A surface of helices rich in charged and polar side chains is hard to grip, because each group a binder buries needs compensation for the water it loses. The site on this target, a phosphate transport regulator from Bacillales, posed that problem, with glutamates and glutamines interspersed among basic and nonpolar residues.

Target sequence: MIFNRSKDSVFYHTLVEAASNIVEAMQLFRQNVETLQHKEDYAEKLKDLENKGDEFTHILIRELNSTFVTPMDREDIKELAIKLDDILDGVEACASRFVYYNVEKTTPYLMQFAELLEKVAEHLQEAFIALQKREFPTIQNLVVEINLVENQADRLMRQSVGSLFEEQKDPVELIKMKELYEKLEGVTDSAEDLADVLESVVMKYA

Starting nanobody (VHH) sequence: DVQLQESGGGLVQAGGSLRLSCAASGSTSGIFSMGWWRQAPGKEREFVARIDHRLSTFLADSVKGRFTISIDSAENTLALQMNRLKPEDTAVYYCFASDGLYYWGQGTQVTVSS

In silico complex, binder last:
């Protein structure tokens, strides 16, 4: 029971699966924003991935409730699960807004956000694989890379919102796009928060 | 800084072909994607094609099957082969390169006559 490594494998495996689900979501999001010509279909697919992410969260919480000795602090497992869910919820929320805001045309800014989100998701997936393998220096390097992506997203958000105030003459369109650009940067903030939890975990167990 | 210079634009009859080139120079080591957007008069920029550092390509539905994007990574040169051109392809074509933020070329005019 103390040496039940199959229980440790469930926690790490489920975290890796949740991170892989986010990579898939960011790939779908990028495909969606390339043209926005199929936004209803992509919003449905992203909702399905959000529901799949909820299942991984439920698995983690159920295993926490049934496992006496966990591979890391229970609070850390819970925080990792919550932050993974926040990222996925955020990108699904943006995709659904393309539909009910009726956003018909993509922009270079939307494409840049989509590329940054895909990059940060790949870094997160690599970090959880490294956590499973106890490759702690790899996680520390990936945390640096995730922080760099968030810094780029913050600059992109300021550039995109600044452009709206200079060039957008329709205040309804300005409000829609400002909210979307701010929410997309907010997803990268959630990814940075998750990277901070990972770094804290590494400091406890390295 | 990344500097981009487009070439290969011009006037062509409908059904014809053009090949656009985009030469990249400067600090290119962080670039993970390159591609093309276009802007017709009185319209917003429209996505055309993108290639990433793994040579995966994405094309807009309006150009699939007619356009091909490629990159010579040794020369840092991006190409767009445009076949079966239509009058609606008339636009200024802008090359971009991305390290997460876009660097843009000056644009090259493509005009397709009916």
């Amino acid at each position: 029971m103390i040496f039940n490594r199959s229980k440790d494998s469930v926690f790490y495996h489920t975290l890796v699966e949740a991170a892989s689900n986010i990579v898939e979501a960011m790939q779908l999001f990028r495909q969606n924003v390339e043209t926005l010509q199929h936004k209803e279909d992509y919003a449905e697919k992203l909702k399905d991935l959000e529901n799949k992410g909820d299942e991984f969260t439920h698995i983690l919480i159920r295993e926490l409730n049934s496992t006496f000795v966990t591979p890391m602090d229970r609070e850390d497992i819970k925080e990792l699960a919550i932050k993974l869910d926040d990222i996925l919820d955020g990108v699904e929320a943006c995709a659904s807004r393309f539909v009910y805001y009726n956003v018909e045309k993509t922009t270079p800014y939307l494409m840049q956000f989509a590329e940054l989100l895909e990059k940060v998701a790949e870094h997160l997936q690599e970090a959880f694989i490294a956590l499973q393998k106890r490759e702690f220096p790899t996680i520390q390097n990936l945390v640096v890379e995730i922080n760099l992506v968030e810094n780029q997203a913050d600059r992109l958000m300021r550039q995109s919102v600044g452009s709206l105030f200079e060039e957008q003459k329709d205040p309804v369109e300005l409000i829609k796009m400002k909210e979307l650009y701010e929410k997309l940067e907010g997803v990268t903030d959630s990814a940075e928060d998750l990277a901070d939890v990972l770094e804290s975990v590494v400091m406890k167990y390295a | 800084d990344v500097q981009l210079q487009e070439s290969g634009g011009g006037l062509v009859q409908a059904g014809g072909s053009l090949r656009l080139s985009c030469a990249a120079s400067g600090s290119t080591s962080g670039i993970f994607s390159m591609g093309w957007w276009r802007q017709a008069p009185g319209k917003e920029r429209e996505f055309v094609a993108r290639i990433d550092h793994r040579l995966s390509t994405f094309l807009a539905d309006s150009v699939k099957g007619r356009f091909t994007i490629s990159i010579d990574s040794a020369e840092n040169t991006l190409a767009l082969q445009m076949n079966r051109l239509k009058p609606e392809d008339t636009a200024v074509y802008y090359c971009f390169a991305s390290d997460g933020l876009y660097y843009w070329g000056q644009g090259t005019q493509v005009t397709v006559s009916s």

Residues are numbered sequentially along each chain, not by an antibody scheme. All structures and binding effects described here were computed, and none was measured in a laboratory.

## Design 1: Y102→F

In the binder's CDR3, Y102 lay against target P108 and Q112, with a backbone hydrogen bond to Q112 and another hydrogen bond to E115. After the swap to phenylalanine, the interface was predicted to be far less stable. No reliable binding geometry emerged, suggesting that the hydroxyl mattered here.

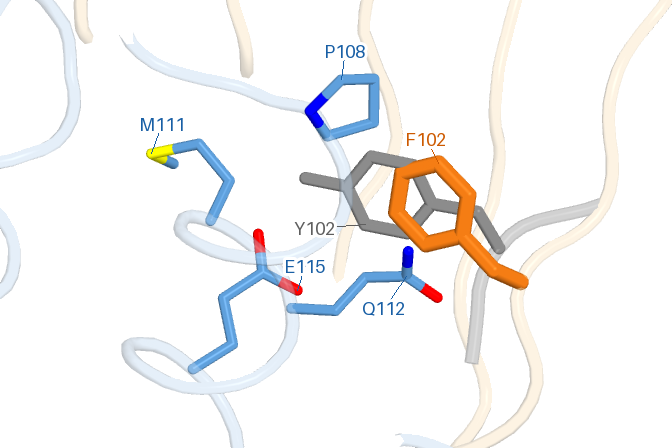
Y102→F laid onto the earlier pose, with the old side chain gray, the new one orange, and target P108, M111, Q112 and E115 blue. Each close-up shows one of several predicted models, with close polar atoms joined by dashes; the description keeps to bonds found in a majority of the models.

## Design 2: F96→N

CDR3 residue F96 only grazed target E115. The asparagine variant was a much weaker predicted binder than the starting design. It could not be placed with confidence, and so slight a contact does not explain the loss; perhaps the ring supported the binder's own structure.

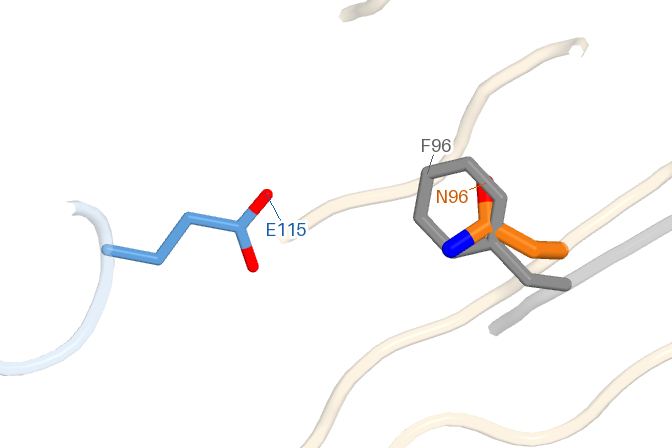
F96→N beside target E115.

## Design 3: R50→Y

In CDR2, R50 formed salt bridges with target E34 and E115 and touched M111 and the like-charged R30. The tyrosine variant was dropped, with far worse predicted binding. Its position was uncertain, plausibly because a neutral ring could not replace those charge pairs.

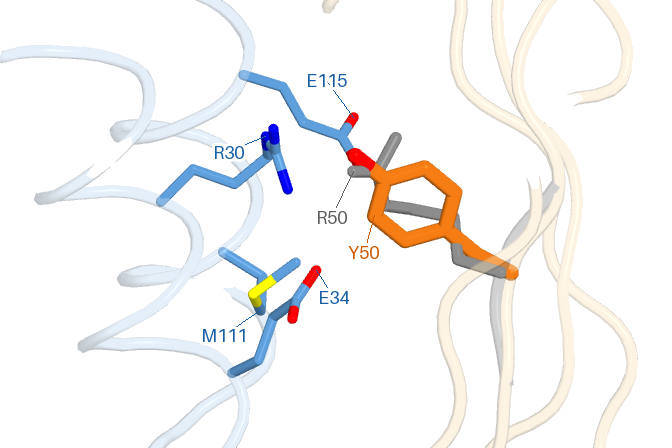
R50→Y laid onto the earlier pose, with target R30, E34, M111 and E115.

## Design 4: G100→L

G100, in CDR3, made only glancing contact with target Q112, L116 and Q152. With leucine there, the modelled interface was far less stable. No dependable pose was found. The swap may have cost the loop glycine's conformational freedom without adding compensating interactions.

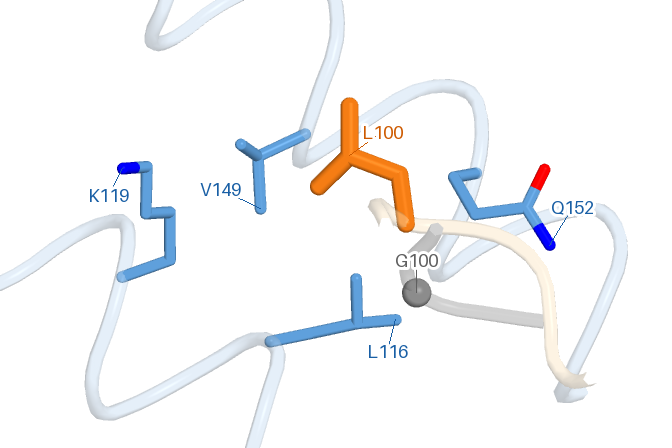
G100→L among target L116, K119, V149 and Q152.

## Design 5: S33→D

S33, in CDR1, hydrogen-bonded to target E115. The aspartate variant was expected to bind much more weakly than the starting design. Its contacts were unresolved, but a carboxylate beside E115 would probably replace a hydrogen bond with repulsion.

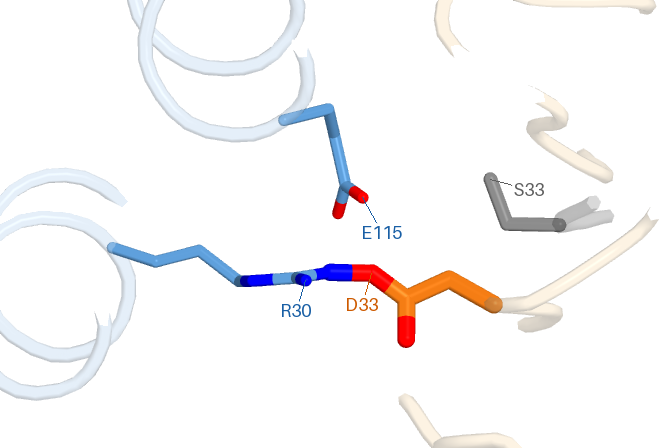
S33→D near target R30 and E115.

## Design 6: Y102→Q

Glutamine replaced the CDR3 tyrosine that met target P108, Q112 and E115. This variant was discarded, as its computed binding was far worse. It lacked a convincing pose, suggesting that a flexible polar group could not substitute for the phenol ring.

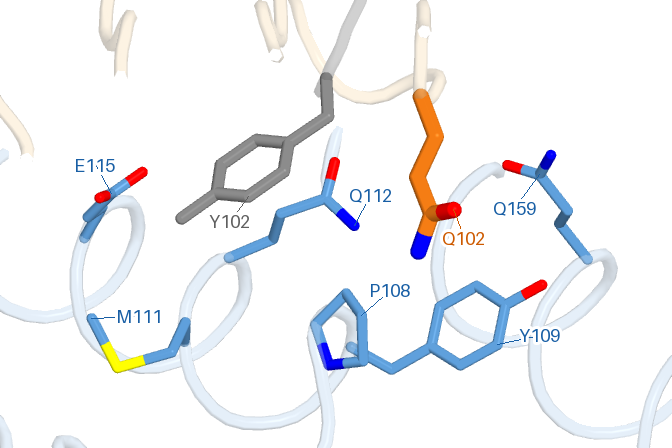
Y102→Q with target residues including P108, Q112 and E115.

## Design 7: S33→L

Leucine took the place of the CDR1 serine that bonded to target E115. The resulting interface was predicted to be much less stable. The binder could not be positioned reliably, perhaps because leucine added bulk and offered no side-chain donor to the glutamate.

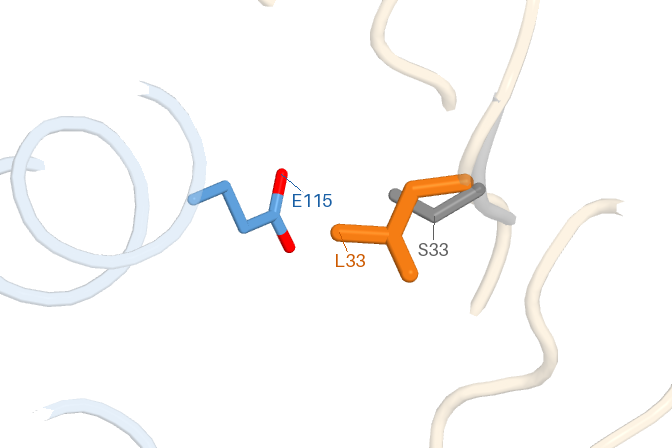
S33→L laid onto the earlier pose beside target E115.

## Design 8: Y102→D

This swap put aspartate where the binder's tyrosine contacted target P108, Q112 and E115. The variant was a far weaker predicted binder than the starting design. No clear arrangement emerged; losing the ring and placing an acid near E115 may both have contributed.

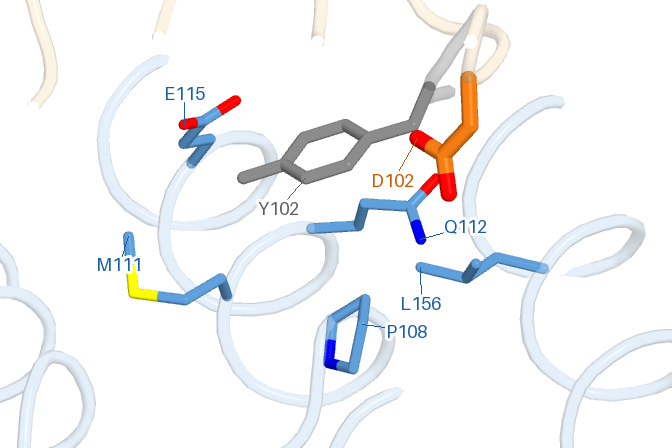
Y102→D laid onto the earlier pose, with target residues including P108, Q112 and E115.

## Design 9: R50→W

Tryptophan replaced the CDR2 arginine that paired with target E34 and E115. The variant was set aside, with much poorer modelled binding. As with tyrosine, the pose was uncertain, suggesting that aromatic surface was no substitute for a flexible cation.

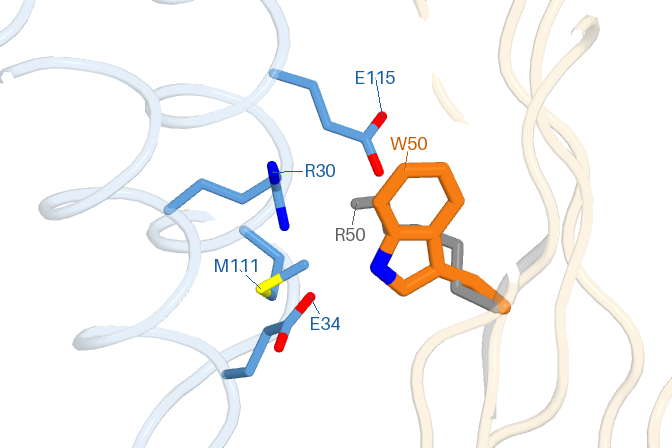
R50→W laid onto the earlier pose, with target R30, E34, M111 and E115.

## Design 10: G100→D

Aspartate replaced the CDR3 glycine that skimmed target Q112, L116 and Q152. The computed interface was far less stable, and the starting sequence remained the best design so far. No new contacts could be trusted. Burying a charge near L116 may have added to the cost of losing glycine.

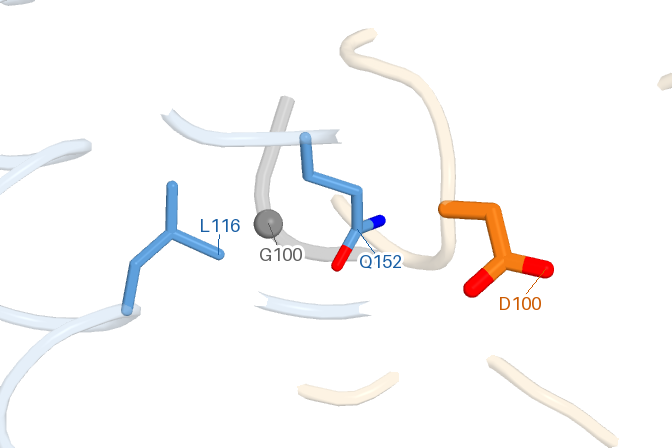
G100→D laid onto the earlier pose near target L116 and Q152.

## Design 11: D99→L

D99, in CDR3, formed a backbone hydrogen bond with target Q152. The leucine variant was a stronger predicted binder than the starting design and was carried forward. L99 kept that bond, while the binder's framework F47 lost contact with target E34. These contacts do not explain the gain, though removing a negative charge near a glutamate-rich surface may have helped.

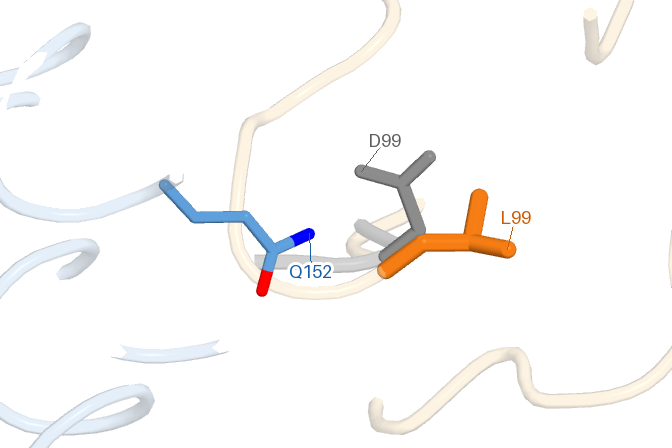
D99→L beside target Q152.

## Design 12: Y102→A

In the L99 background, binder Y102 rested against target Q112 and E115 and retained its backbone bond to Q112. The alanine variant was dropped, being expected to bind far worse. It had no well-defined pose, plausibly because a methyl group left the ring's space unfilled.

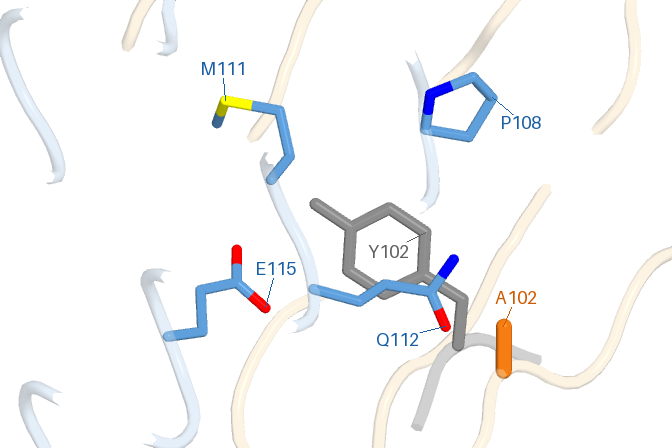
Y102→A with target P108, M111, Q112 and E115.

## Design 13: G100→S

Serine replaced the binder glycine that brushed target Q112, L116 and Q152. The interface was predicted to be much less stable than in the best design so far. Its geometry was unresolved. Serine is small, so bulk alone seemed an unlikely explanation for the losses at this position.

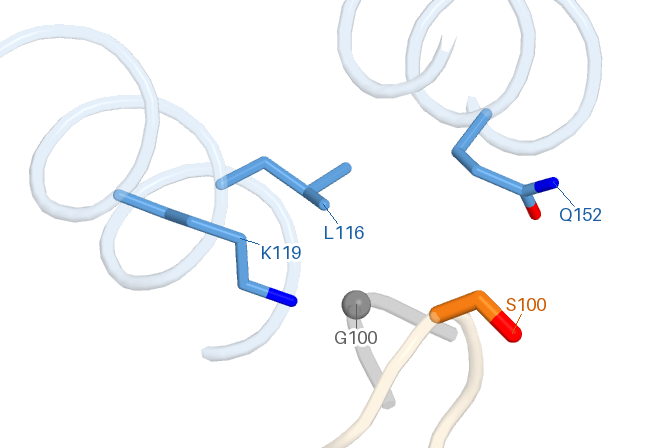
G100→S near target L116, K119 and Q152.

## Design 14: F32→W

F32, in CDR1, leaned on target E115. The tryptophan variant was a stronger modelled binder than the best design so far, and the swap was retained alongside L99. W32 reached target E118, K119 and E122 as well as E115. Its larger ring probably covered the methylene groups of these long side chains across successive helical turns.

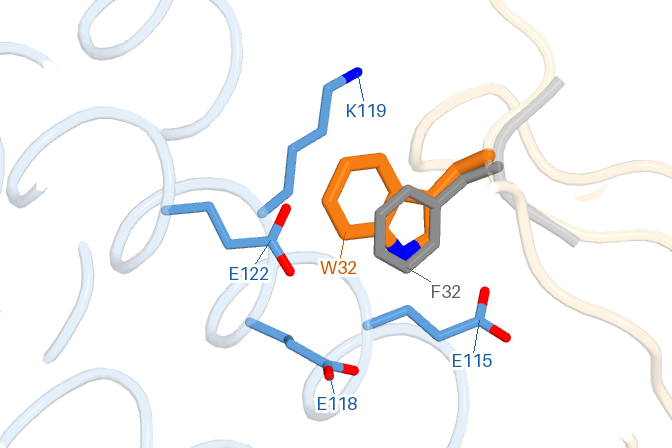
F32→W against target E115, E118, K119 and E122.

## Design 15: F58→N

At this stage, F58 in CDR2 lay against target E34. The asparagine variant was a keeper, predicted to bind better. N58 preserved that contact and added a hydrogen bond to target R30. A small amide plausibly suited these charged neighbours better than a nonpolar ring.

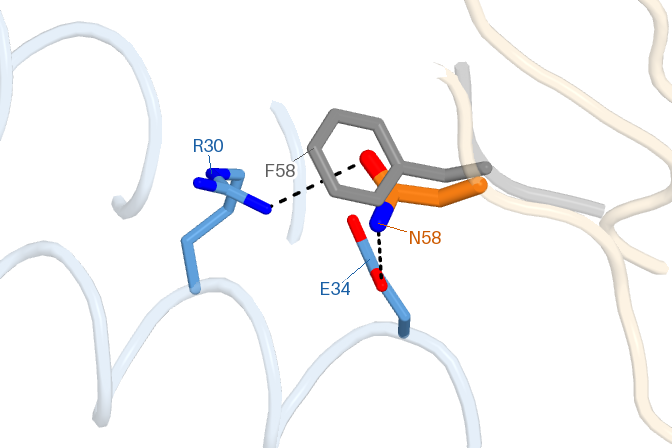
F58→N with target R30 and E34.

## Design 16: Y102→D in a new background

With W32, N58 and L99 in the binder, aspartate again replaced the tyrosine touching target Q112 and E115. The modelled interface was far less stable, and the swap was discarded. Again no reliable pose appeared, suggesting that gains elsewhere could not offset a missing ring and an added acid.

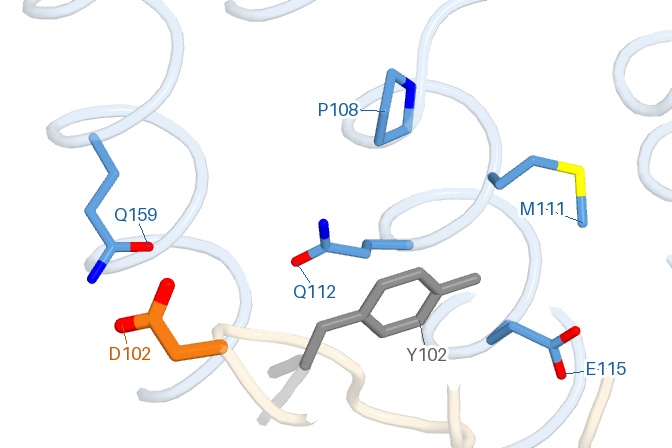
Y102→D with target residues including Q112, E115 and Q159.

## Design 17: G100→Y

Tyrosine replaced the CDR3 glycine that scarcely reached target Q112, L116 and Q152. The variant was a stronger predicted binder than the best design so far and was carried forward. Y100 nestled against target L116, K119, L148, V149 and Q152 and hydrogen-bonded to E145. The backbone bond of binder L99 switched from target Q152 to K119.

Tyrosine may have repaid the loss of glycine by covering a nonpolar patch while reaching a distant polar partner. Leucine, aspartate and serine lacked that combination, although they were tried in earlier backgrounds.

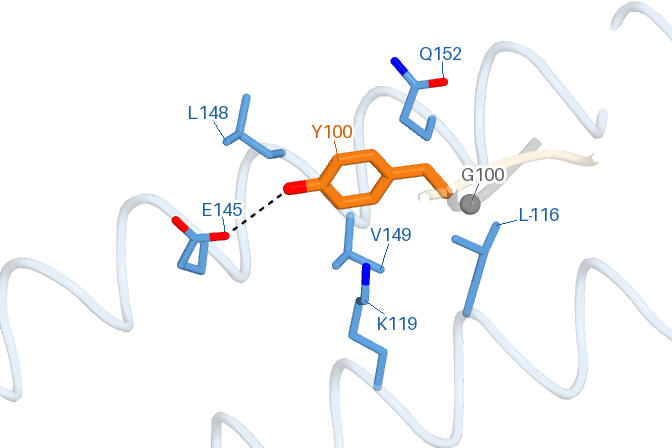
G100→Y among target L116, K119, E145, L148, V149 and Q152.

## Design 18: L55→G

L55, in CDR2, had no persistent contact with the target. The glycine variant brought no appreciable gain or loss in predicted binding, so leucine stayed. Glycine made no lasting contact either, consistent with a position outside the interface.

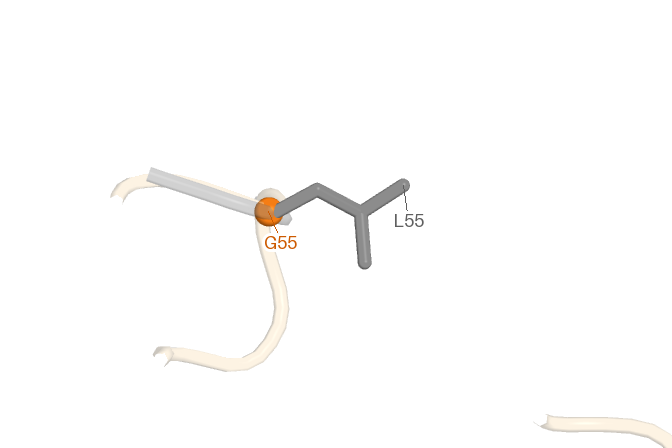
L55→G, with no target residue close enough to be drawn.

## What the target favored

Design 17 was the best overall. It combined F32→W, F58→N, D99→L and G100→Y, had a confidently modelled interface, and was predicted to bind far better than the start.

Final sequence: DVQLQESGGGLVQAGGSLRLSCAASGSTSGIWSMGWWRQAPGKEREFVARIDHRLSTNLADSVKGRFTISIDSAENTLALQMNRLKPEDTAVYYCFASLYLYYWGQGTQVTVSS

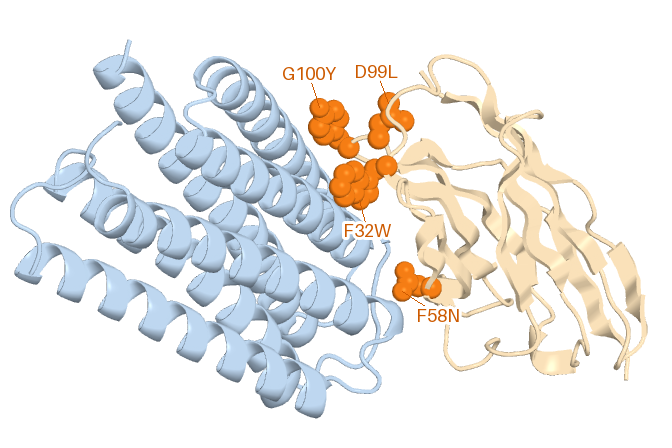
The final complex, with the target pale blue, the binder pale orange, and side chains that differ from the start as orange spheres.

The predictions favored a binder organized around target E115, which received hydrogen bonds from binder S33 and S98, a salt bridge from R50, and aromatic contacts from W32 and Y102. Nearby, framework W37, R45 and W104 met target P108, while binder R54 paired with target E122 and binder D61 bonded to target H38. These peripheral residues, like S98, were never varied.

On the binder, the preferred side chains were a broad ring at 32, a small hydroxyl at 33, a cation at 50, an amide at 58, phenylalanine at 96, leucine rather than aspartate at 99, and tyrosine at both 100 and 102. The predictions argued against acids at 33, 100 or 102, leucine at 33, aromatic replacements for R50, and any of the tested departures from Y102. At position 100, they favored giving up glycine only for the side chain that both covered the target's nonpolar patch and reached E145.